The target is a TPM domain-containing protein from Flavobacteriales.

Target sequence: MPKNHLSENEMDTLVKTIHQTEECTSGEIRIHIDTEEAAIPAQKAMNIFHELGMHKTKERNAVLFYVHFHQKYLTIIGDEGIHQWVHQSFWDELHDEMTQKFAQERYFDALNDAVKKTGEQLQKYFPNTENKENELPNELSFS

Starting minibinder sequence: MPLLEPSEWHDAWFRAFLGYDKSGEFRVLGAVPDEASDAERAAVRAALEADGYTVETEFAARSRRWPDE

In silico complex, binder last:
Amino acid sequence: MPKNHLSENEMDTLVKTIHQTEECTSGEIRIHIDTEEAAIPAQKAMNIFHELGMHKTKERNAVLFYVHFHQKYLTIIGDEGIHQWVHQSFWDELHDEMTQKFAQERYFDALNDAVKKTGEQLQKYFPNTENKENELPNELSFS
Amino acid sequence: MPLLEPSEWHDAWFRAFLGYDKSGEFRVLGAVPDEASDAERAAVRAALEADGYTVETEFAARSRRWPDE
Repeated sequence: MPKNHLSENEMDTLVKTIHQTEECTSGEIRIHIDTEEAAIPAQKAMNIFHELGMHKTKERNAVLFYVHFHQKYLTIIGDEGIHQWVHQSFWDELHDEMTQKFAQERYFDALNDAVKKTGEQLQKYFPNTENKENELPNELSFS
Repeated sequence: MPLLEPSEWHDAWFRAFLGYDKSGEFRVLGAVPDEASDAERAAVRAALEADGYTVETEFAARSRRWPDE
């Protein structure tokens, strides 16, 4: 089986970072790591966005980070709600920063920093609701 | 406005239309370049619906292969 380049502690930390970020916004962030060969990784990322129900947020403000370590693809999906507020340069810079770190095998740093930066935008444009449901499943998922 | 082919999604920022095909299966129905205007995207959505697809949502995506080192 293809290796997950994240340690168990790193995966636990990523889940906590997502959870903490989501406490301050109505937006949702998910990370999906794909270990199966994908003919078109971007297509698979979009299918996963749907399978995770990410298109169903009230404010259309979900963000998916799809990573295929073996095929070396990063796909970032931002729903219409958050996309309307952030500039294209934000996503381009984020993607460039992440892939530079991936090329240096800094996988955890890339993902953790990206969650925090994306979270700042979600908190700015979609500030928190008081009674946010906690611990939504599938903060980090694998296929 | 021409749709992007799936092979053109590599190293691209694009807007994707998701929904149901004529058999009722949910899938990516098409994609256009990110620079498409609101009017152009509305026209693409209308054309897809005229062809019998049900567009459920649109979103923005960027996909790229990172370098080997």

All structures and outcomes here are computed predictions, with no measurements behind them.

Trial 1. What does Trp66Glu do to the starting binder, the initial reference?

Prediction: Computed binding goes down sharply. Binder Trp66 lies against target Val67, Phe69, Lys72, Tyr73, Leu74, Thr99, Phe102 and Ala103, and shares a backbone hydrogen bond with Lys72. With glutamate, the binder cannot be placed reliably. This largely hydrophobic pocket probably suits a broad ring far better than a charge.

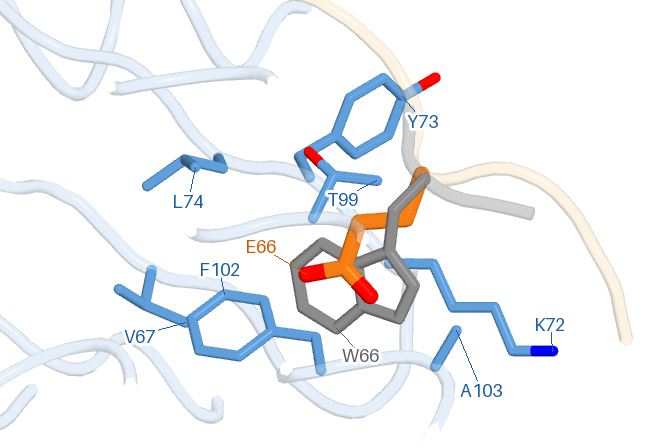
Trp66Glu, with the old side chain gray, the new one orange, and target residues including Val67, Leu74 and Phe102 blue. Only one of the repeated predictions is pictured each time, with dashes for its possible hydrogen bonds; some don't hold up in repeat predictions, and the text doesn't count them.

Trial 2. How does Trp66Asp compare with the reference?

Prediction: The mutation is predicted to weaken binding greatly. Again no dependable bound arrangement emerges. Aspartate is shorter than glutamate and just as charged, so it likely leaves the pocket unfilled while being costly to remove from water. Binder Trp66 stays.

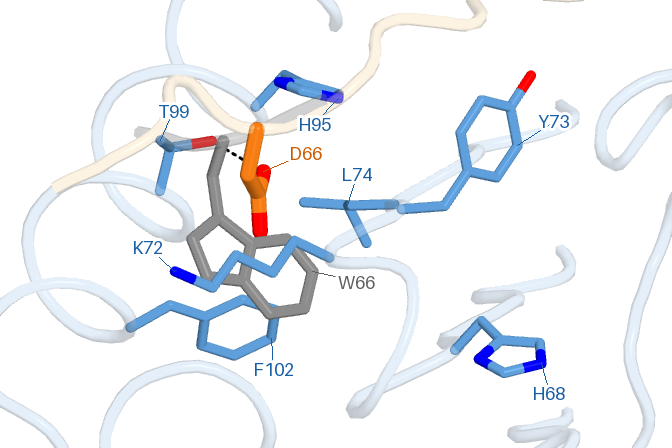
Trp66Asp among target Leu74, Thr99 and Phe102.

Trial 3. What follows from Glu58Leu?

Prediction: Computed binding goes up, and this variant becomes the reference. Binder Glu58 makes a backbone hydrogen bond to target Arg60 but sits near the like-charged Glu80. Leucine gives up that bond and only grazes Glu80. Other contacts shift too, with binder Leu18 now meeting target Phe49. Relief of repulsion may contribute, though these contacts do not establish the cause.

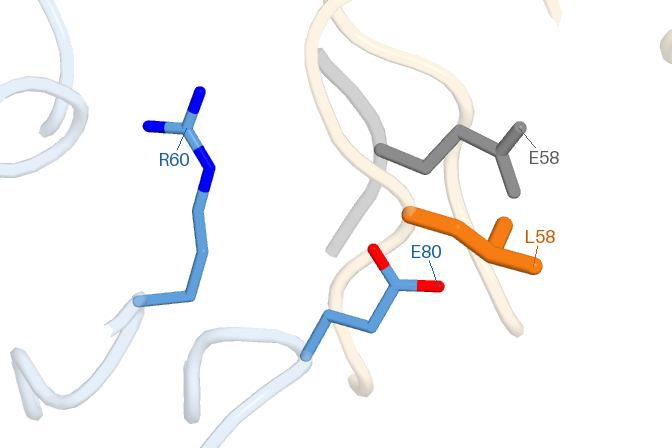
Glu58Leu beside target Arg60 and Glu80.

Trial 4. What is the effect of Thr57Asp, in the binder's third strand?

Prediction: It is predicted to be harmful and is dropped. The threonine rests against target Arg60 and hydrogen-bonds to Asp79. Aspartate forms a salt bridge with Arg60 but brings its negative charge close to Asp79. Turning a hydrogen-bond partner into a repelling neighbour plausibly costs more than the bridge returns.

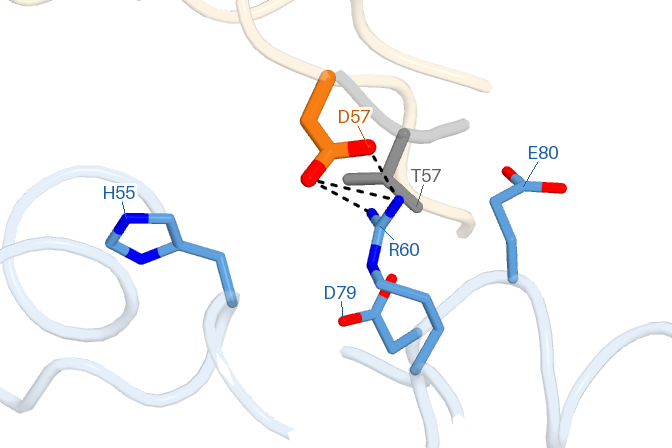
Thr57Asp with target Arg60, Asp79 and Glu80.

Trial 5. How does His10Leu/Phe26His/Leu58Lys/Trp66Tyr fare?

Prediction: Computed binding goes down steeply, so the reference stands. In the reference, binder His10 contacts target Tyr73, binder Phe26 contacts target His50 and His55, binder Leu58 skims target Glu80, and binder Trp66 fills its pocket. The variant has no trustworthy placement. Losing the tryptophan is a reasonable suspect, but the four mutations cannot be judged separately.

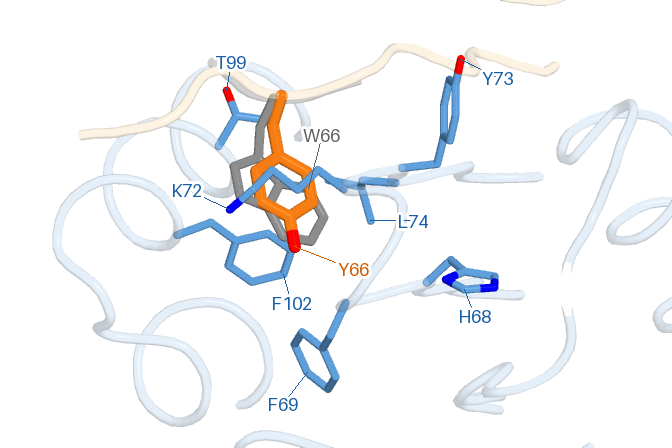
Trp66Tyr amid target Phe69, Leu74 and Phe102.

Trial 6. What happens with Leu58Ser?

Prediction: Serine is predicted to weaken binding, and leucine stays. Where leucine hardly meets the target, serine hydrogen-bonds to target Glu80 and restores the backbone bond to Arg60. Elsewhere, binder Leu18 loses its packing against target Phe49. Added hydrogen bonds need not pay, perhaps because these groups can bond to water just as well.

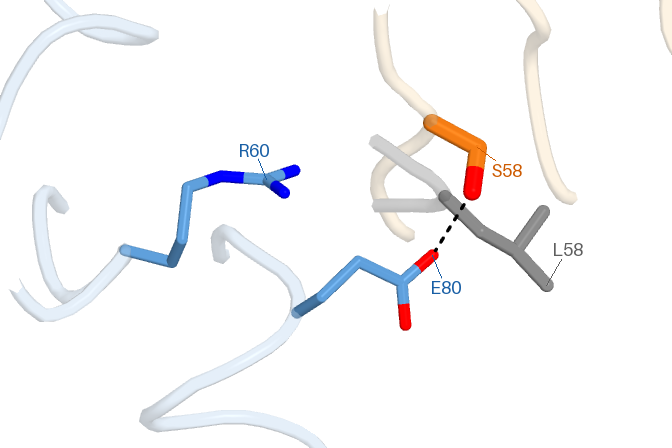
Leu58Ser near target Arg60 and Glu80.

Trial 7. Which way does Glu56Ser move computed binding?

Prediction: It goes down, leaving the reference unchanged. Binder Glu56, in the third strand, engages target Arg60 through packing, a salt bridge and a backbone hydrogen bond. The short, neutral serine scarcely reaches that arginine, and losing this combined grip probably explains the decline.

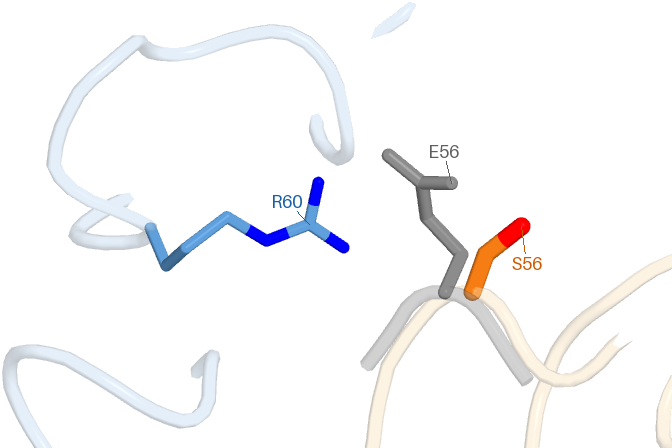
Glu56Ser next to target Arg60.

Trial 8. What comes of Phe59Val, in the same binder strand?

Prediction: This mutation is predicted to strengthen binding greatly and joins the reference. Valine contacts the same target residues as phenylalanine: Met46, Phe49, Ile77 and Asp79. New packing appears between binder Ala16, Glu56 and Arg64 and target Met46, His55 and His95, respectively, although some other contacts lapse. Valine is compact and favors strand geometry, so it may let this strand settle more closely against the target.

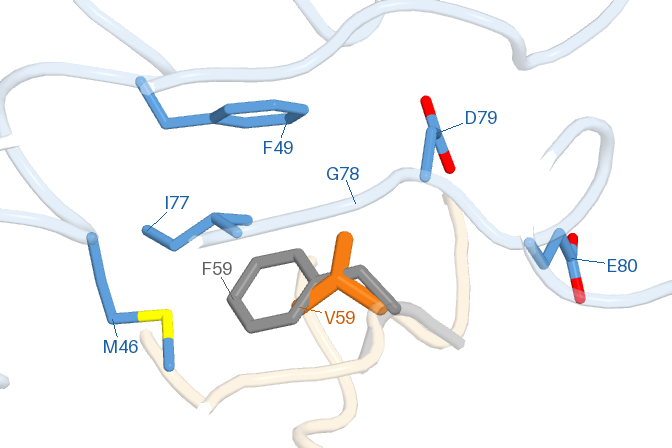
Phe59Val with target Met46, Phe49, Ile77 and Asp79.

Trial 9. How does the binder respond to Phe26Ser in its second strand?

Prediction: Computed binding goes down, and phenylalanine is retained. Its ring lies against target His50 and His55, whereas serine contacts only His50, albeit with a hydrogen bond. Binder Glu56 also loses its salt bridge to target Arg60. A broad aromatic face seems to suit these histidines better than a small hydroxyl group.

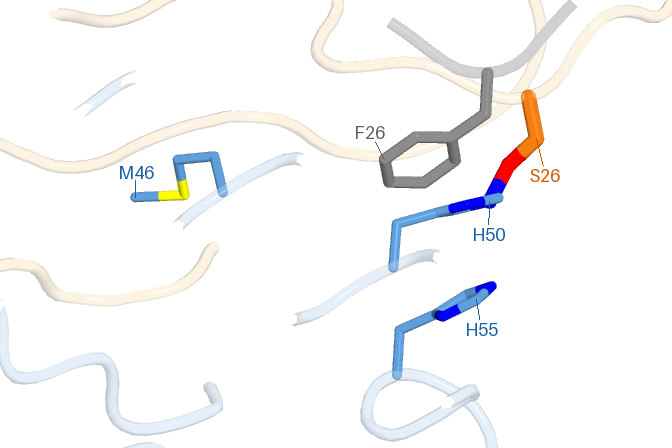
Phe26Ser alongside target Met46, His50 and His55.

Trial 10. What does Arg15Asn/Asp34Ala/Glu56Val/Thr57Asp do?

Prediction: The combination is predicted to be harmful and is set aside. Binder Asn15, Ala34 and Val56 only brush target His83, Gln88 and Arg60, respectively, all of which the previous side chains pack against. Binder Asp57 again bridges to target Arg60 while approaching the like-charged Asp79. Any of these changes could contribute.

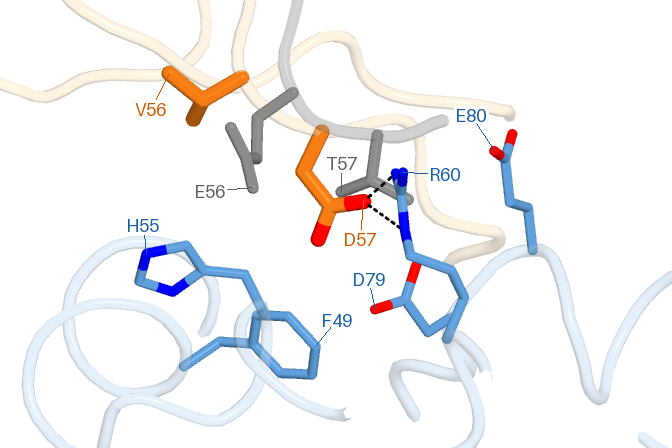
Thr57Asp and Glu56Val with target His55, Arg60 and Asp79.

Trial 11. Where does Arg15Leu/Ala16Gly/Glu56His/Asp68Lys stand against the reference?

Prediction: Computed binding stays about level, and the reference is kept. Binder Leu15 and Gly16 largely let go of target His83 and Met46, and binder Lys68 lacks the aspartate's salt bridge to target Lys72. Binder His56 loses the bridge to target Arg60, but keeps the backbone bond and adds a hydrogen bond to the backbone of target His55. Gains and losses may cancel, or the lost contacts may matter little.

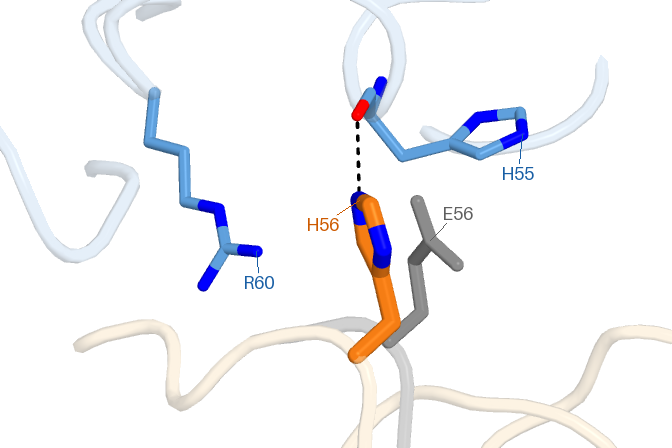
Glu56His beside target His55 and Arg60.

Trial 12. What is the result of Arg64His?

Prediction: It is predicted to be harmless but brings no clear gain, so arginine stays. Both residues pair their backbone with target Leu74 and lean on target His95. Those contacts evidently do not require arginine's long, charged side chain.

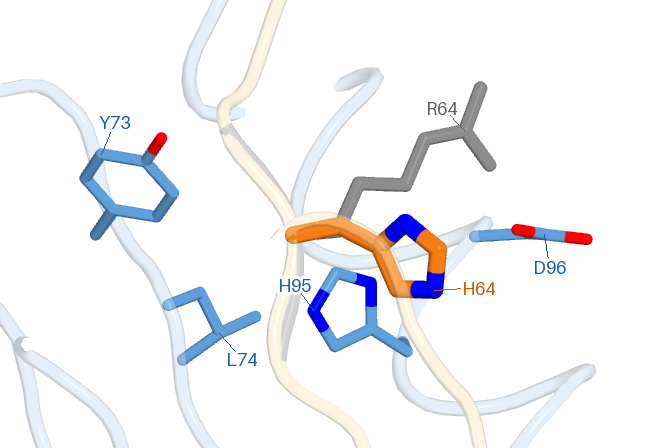
Arg64His with target Leu74, His95 and Asp96.

Trial 13. What does Leu58Glu do in the present reference?

Prediction: Computed binding goes up, and glutamate is carried forward. Unlike leucine, it makes a backbone hydrogen bond to target Glu80, although their like charges are close. Binder Trp9 also regains target Met46. This reverses the mutation favored in trial 3, and the only other sequence difference is Phe59Val. The preference at binder position 58 thus appears to depend on its neighbour; charge repulsion alone cannot explain both results.

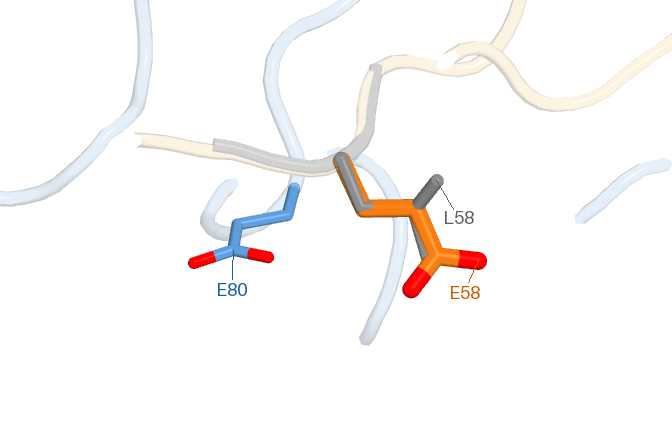
Leu58Glu next to target Glu80.

Trial 14. How does Trp13Arg, in the binder's first strand, turn out?

Prediction: Arginine is predicted to be helpful and enters the reference. Tryptophan merely rests against target Asp92, while arginine forms a salt bridge with it and also reaches Gln88. Binder Asp34 no longer sits close to that target aspartate. A positive side chain probably complements this polar, acidic helix surface better than a bulky ring.

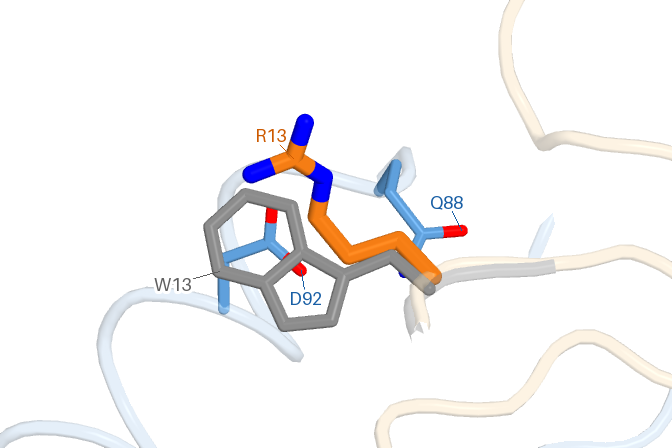
Trp13Arg with target Gln88 and Asp92.

Trial 15. What happens with Ala16Leu/Glu56Asp/Ala60Ile/Asp68Tyr?

Prediction: Together they are predicted to weaken binding severely, and none is kept. Binder Leu16 still contacts target Met46. Binder Ile60 keeps alanine's contacts with target Gly78 and His83 and adds Trp91. Binder Asp56 retains the salt bridge to target Arg60 but loses the packing and backbone bond, and binder Tyr68 trades a bridge with target Lys72 for packing. Crowding where the alanines were is possible, but the contacts do not clearly explain so large a drop.

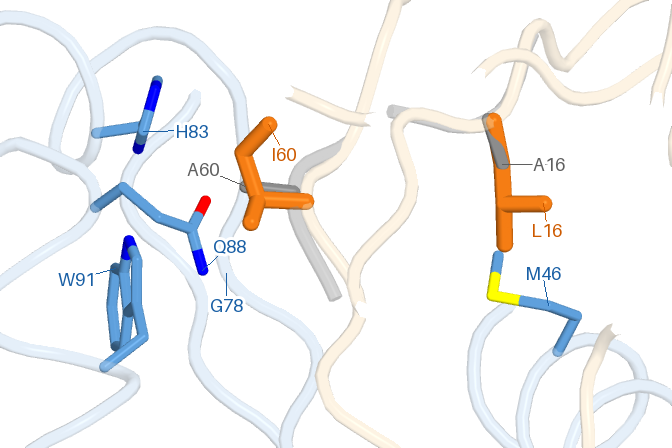
Ala60Ile and Ala16Leu among target Met46, Gly78, His83 and Trp91.

Trial 16. How does Ala61Val/Ser63Thr/Asp68Ser/Glu69Arg compare?

Prediction: Computed binding goes up, and all four mutations are carried forward. Binder Thr63 preserves serine's hydrogen bond to target Thr75 and adds packing against Ala42. Binder Val61 loses a backbone bond to target Gln88 and lightly touches the strand from Thr75 to Ile77. Binder Ser68 replaces the salt bridge to target Lys72 with a hydrogen bond, while binder position 69 remains peripheral. Valine and threonine, both branched near the backbone, may steady the strand, but no single mutation can be credited.

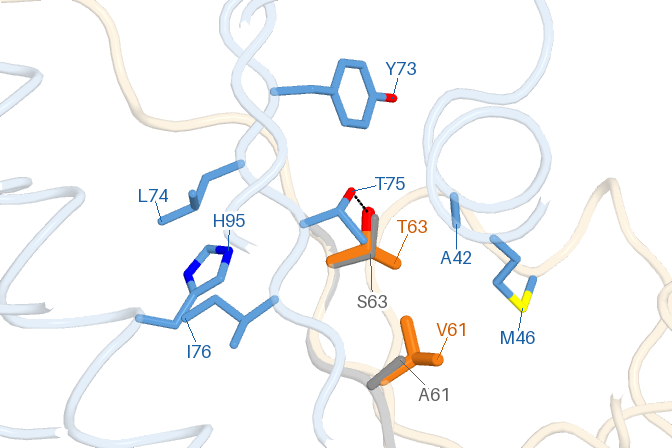
Ser63Thr and Ala61Val with target Ala42, Met46, Thr75 and Ile76.

The best design overall carries Trp13Arg/Phe59Val/Ala61Val/Ser63Thr/Asp68Ser/Glu69Arg. It is predicted to bind far better than the start, and its interface is modelled with confidence.

Final sequence: MPLLEPSEWHDARFRAFLGYDKSGEFRVLGAVPDEASDAERAAVRAALEADGYTVETEVAVRTRRWPSR

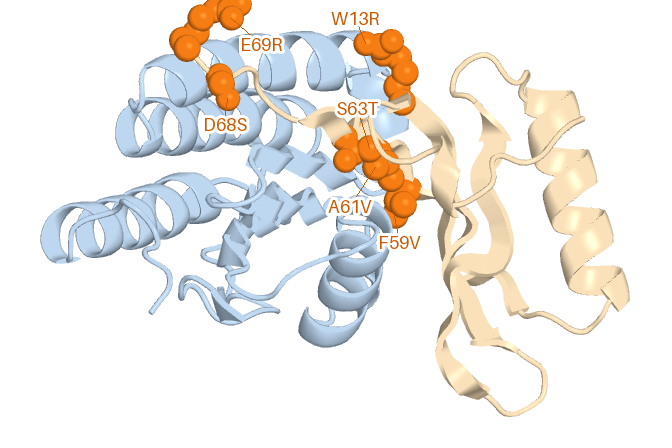
The final complex, with the target pale blue, the binder pale orange, and side chains that differ from the start as orange spheres.

For this target, the predictions favor a binder strand that pairs backbone to backbone, through binder positions 60, 62 and 64, with target Gly78, Ile76 and Leu74, and leads into a tryptophan at binder position 66 that fills the hydrophobic pocket. Along that strand, they favor compact valine at 59, threonine at 57 to hydrogen-bond with target Asp79, and a residue at 56, such as glutamate, that keeps the backbone bond to target Arg60. On the other binder strands, they prefer phenylalanine at 26 against target His50 and arginine at 13 opposite target Asp92. Binder Val61, Thr63, Ser68 and Arg69 are supported only as a group. Binder position 64 accepts arginine or histidine, and position 58 is best judged together with 59.

The predictions disfavor acidic replacements for binder Trp66 especially strongly. They also argue against aspartate at binder position 57 and serine at 26, 56 or 58, even where the replacement brings a new salt bridge or hydrogen bond.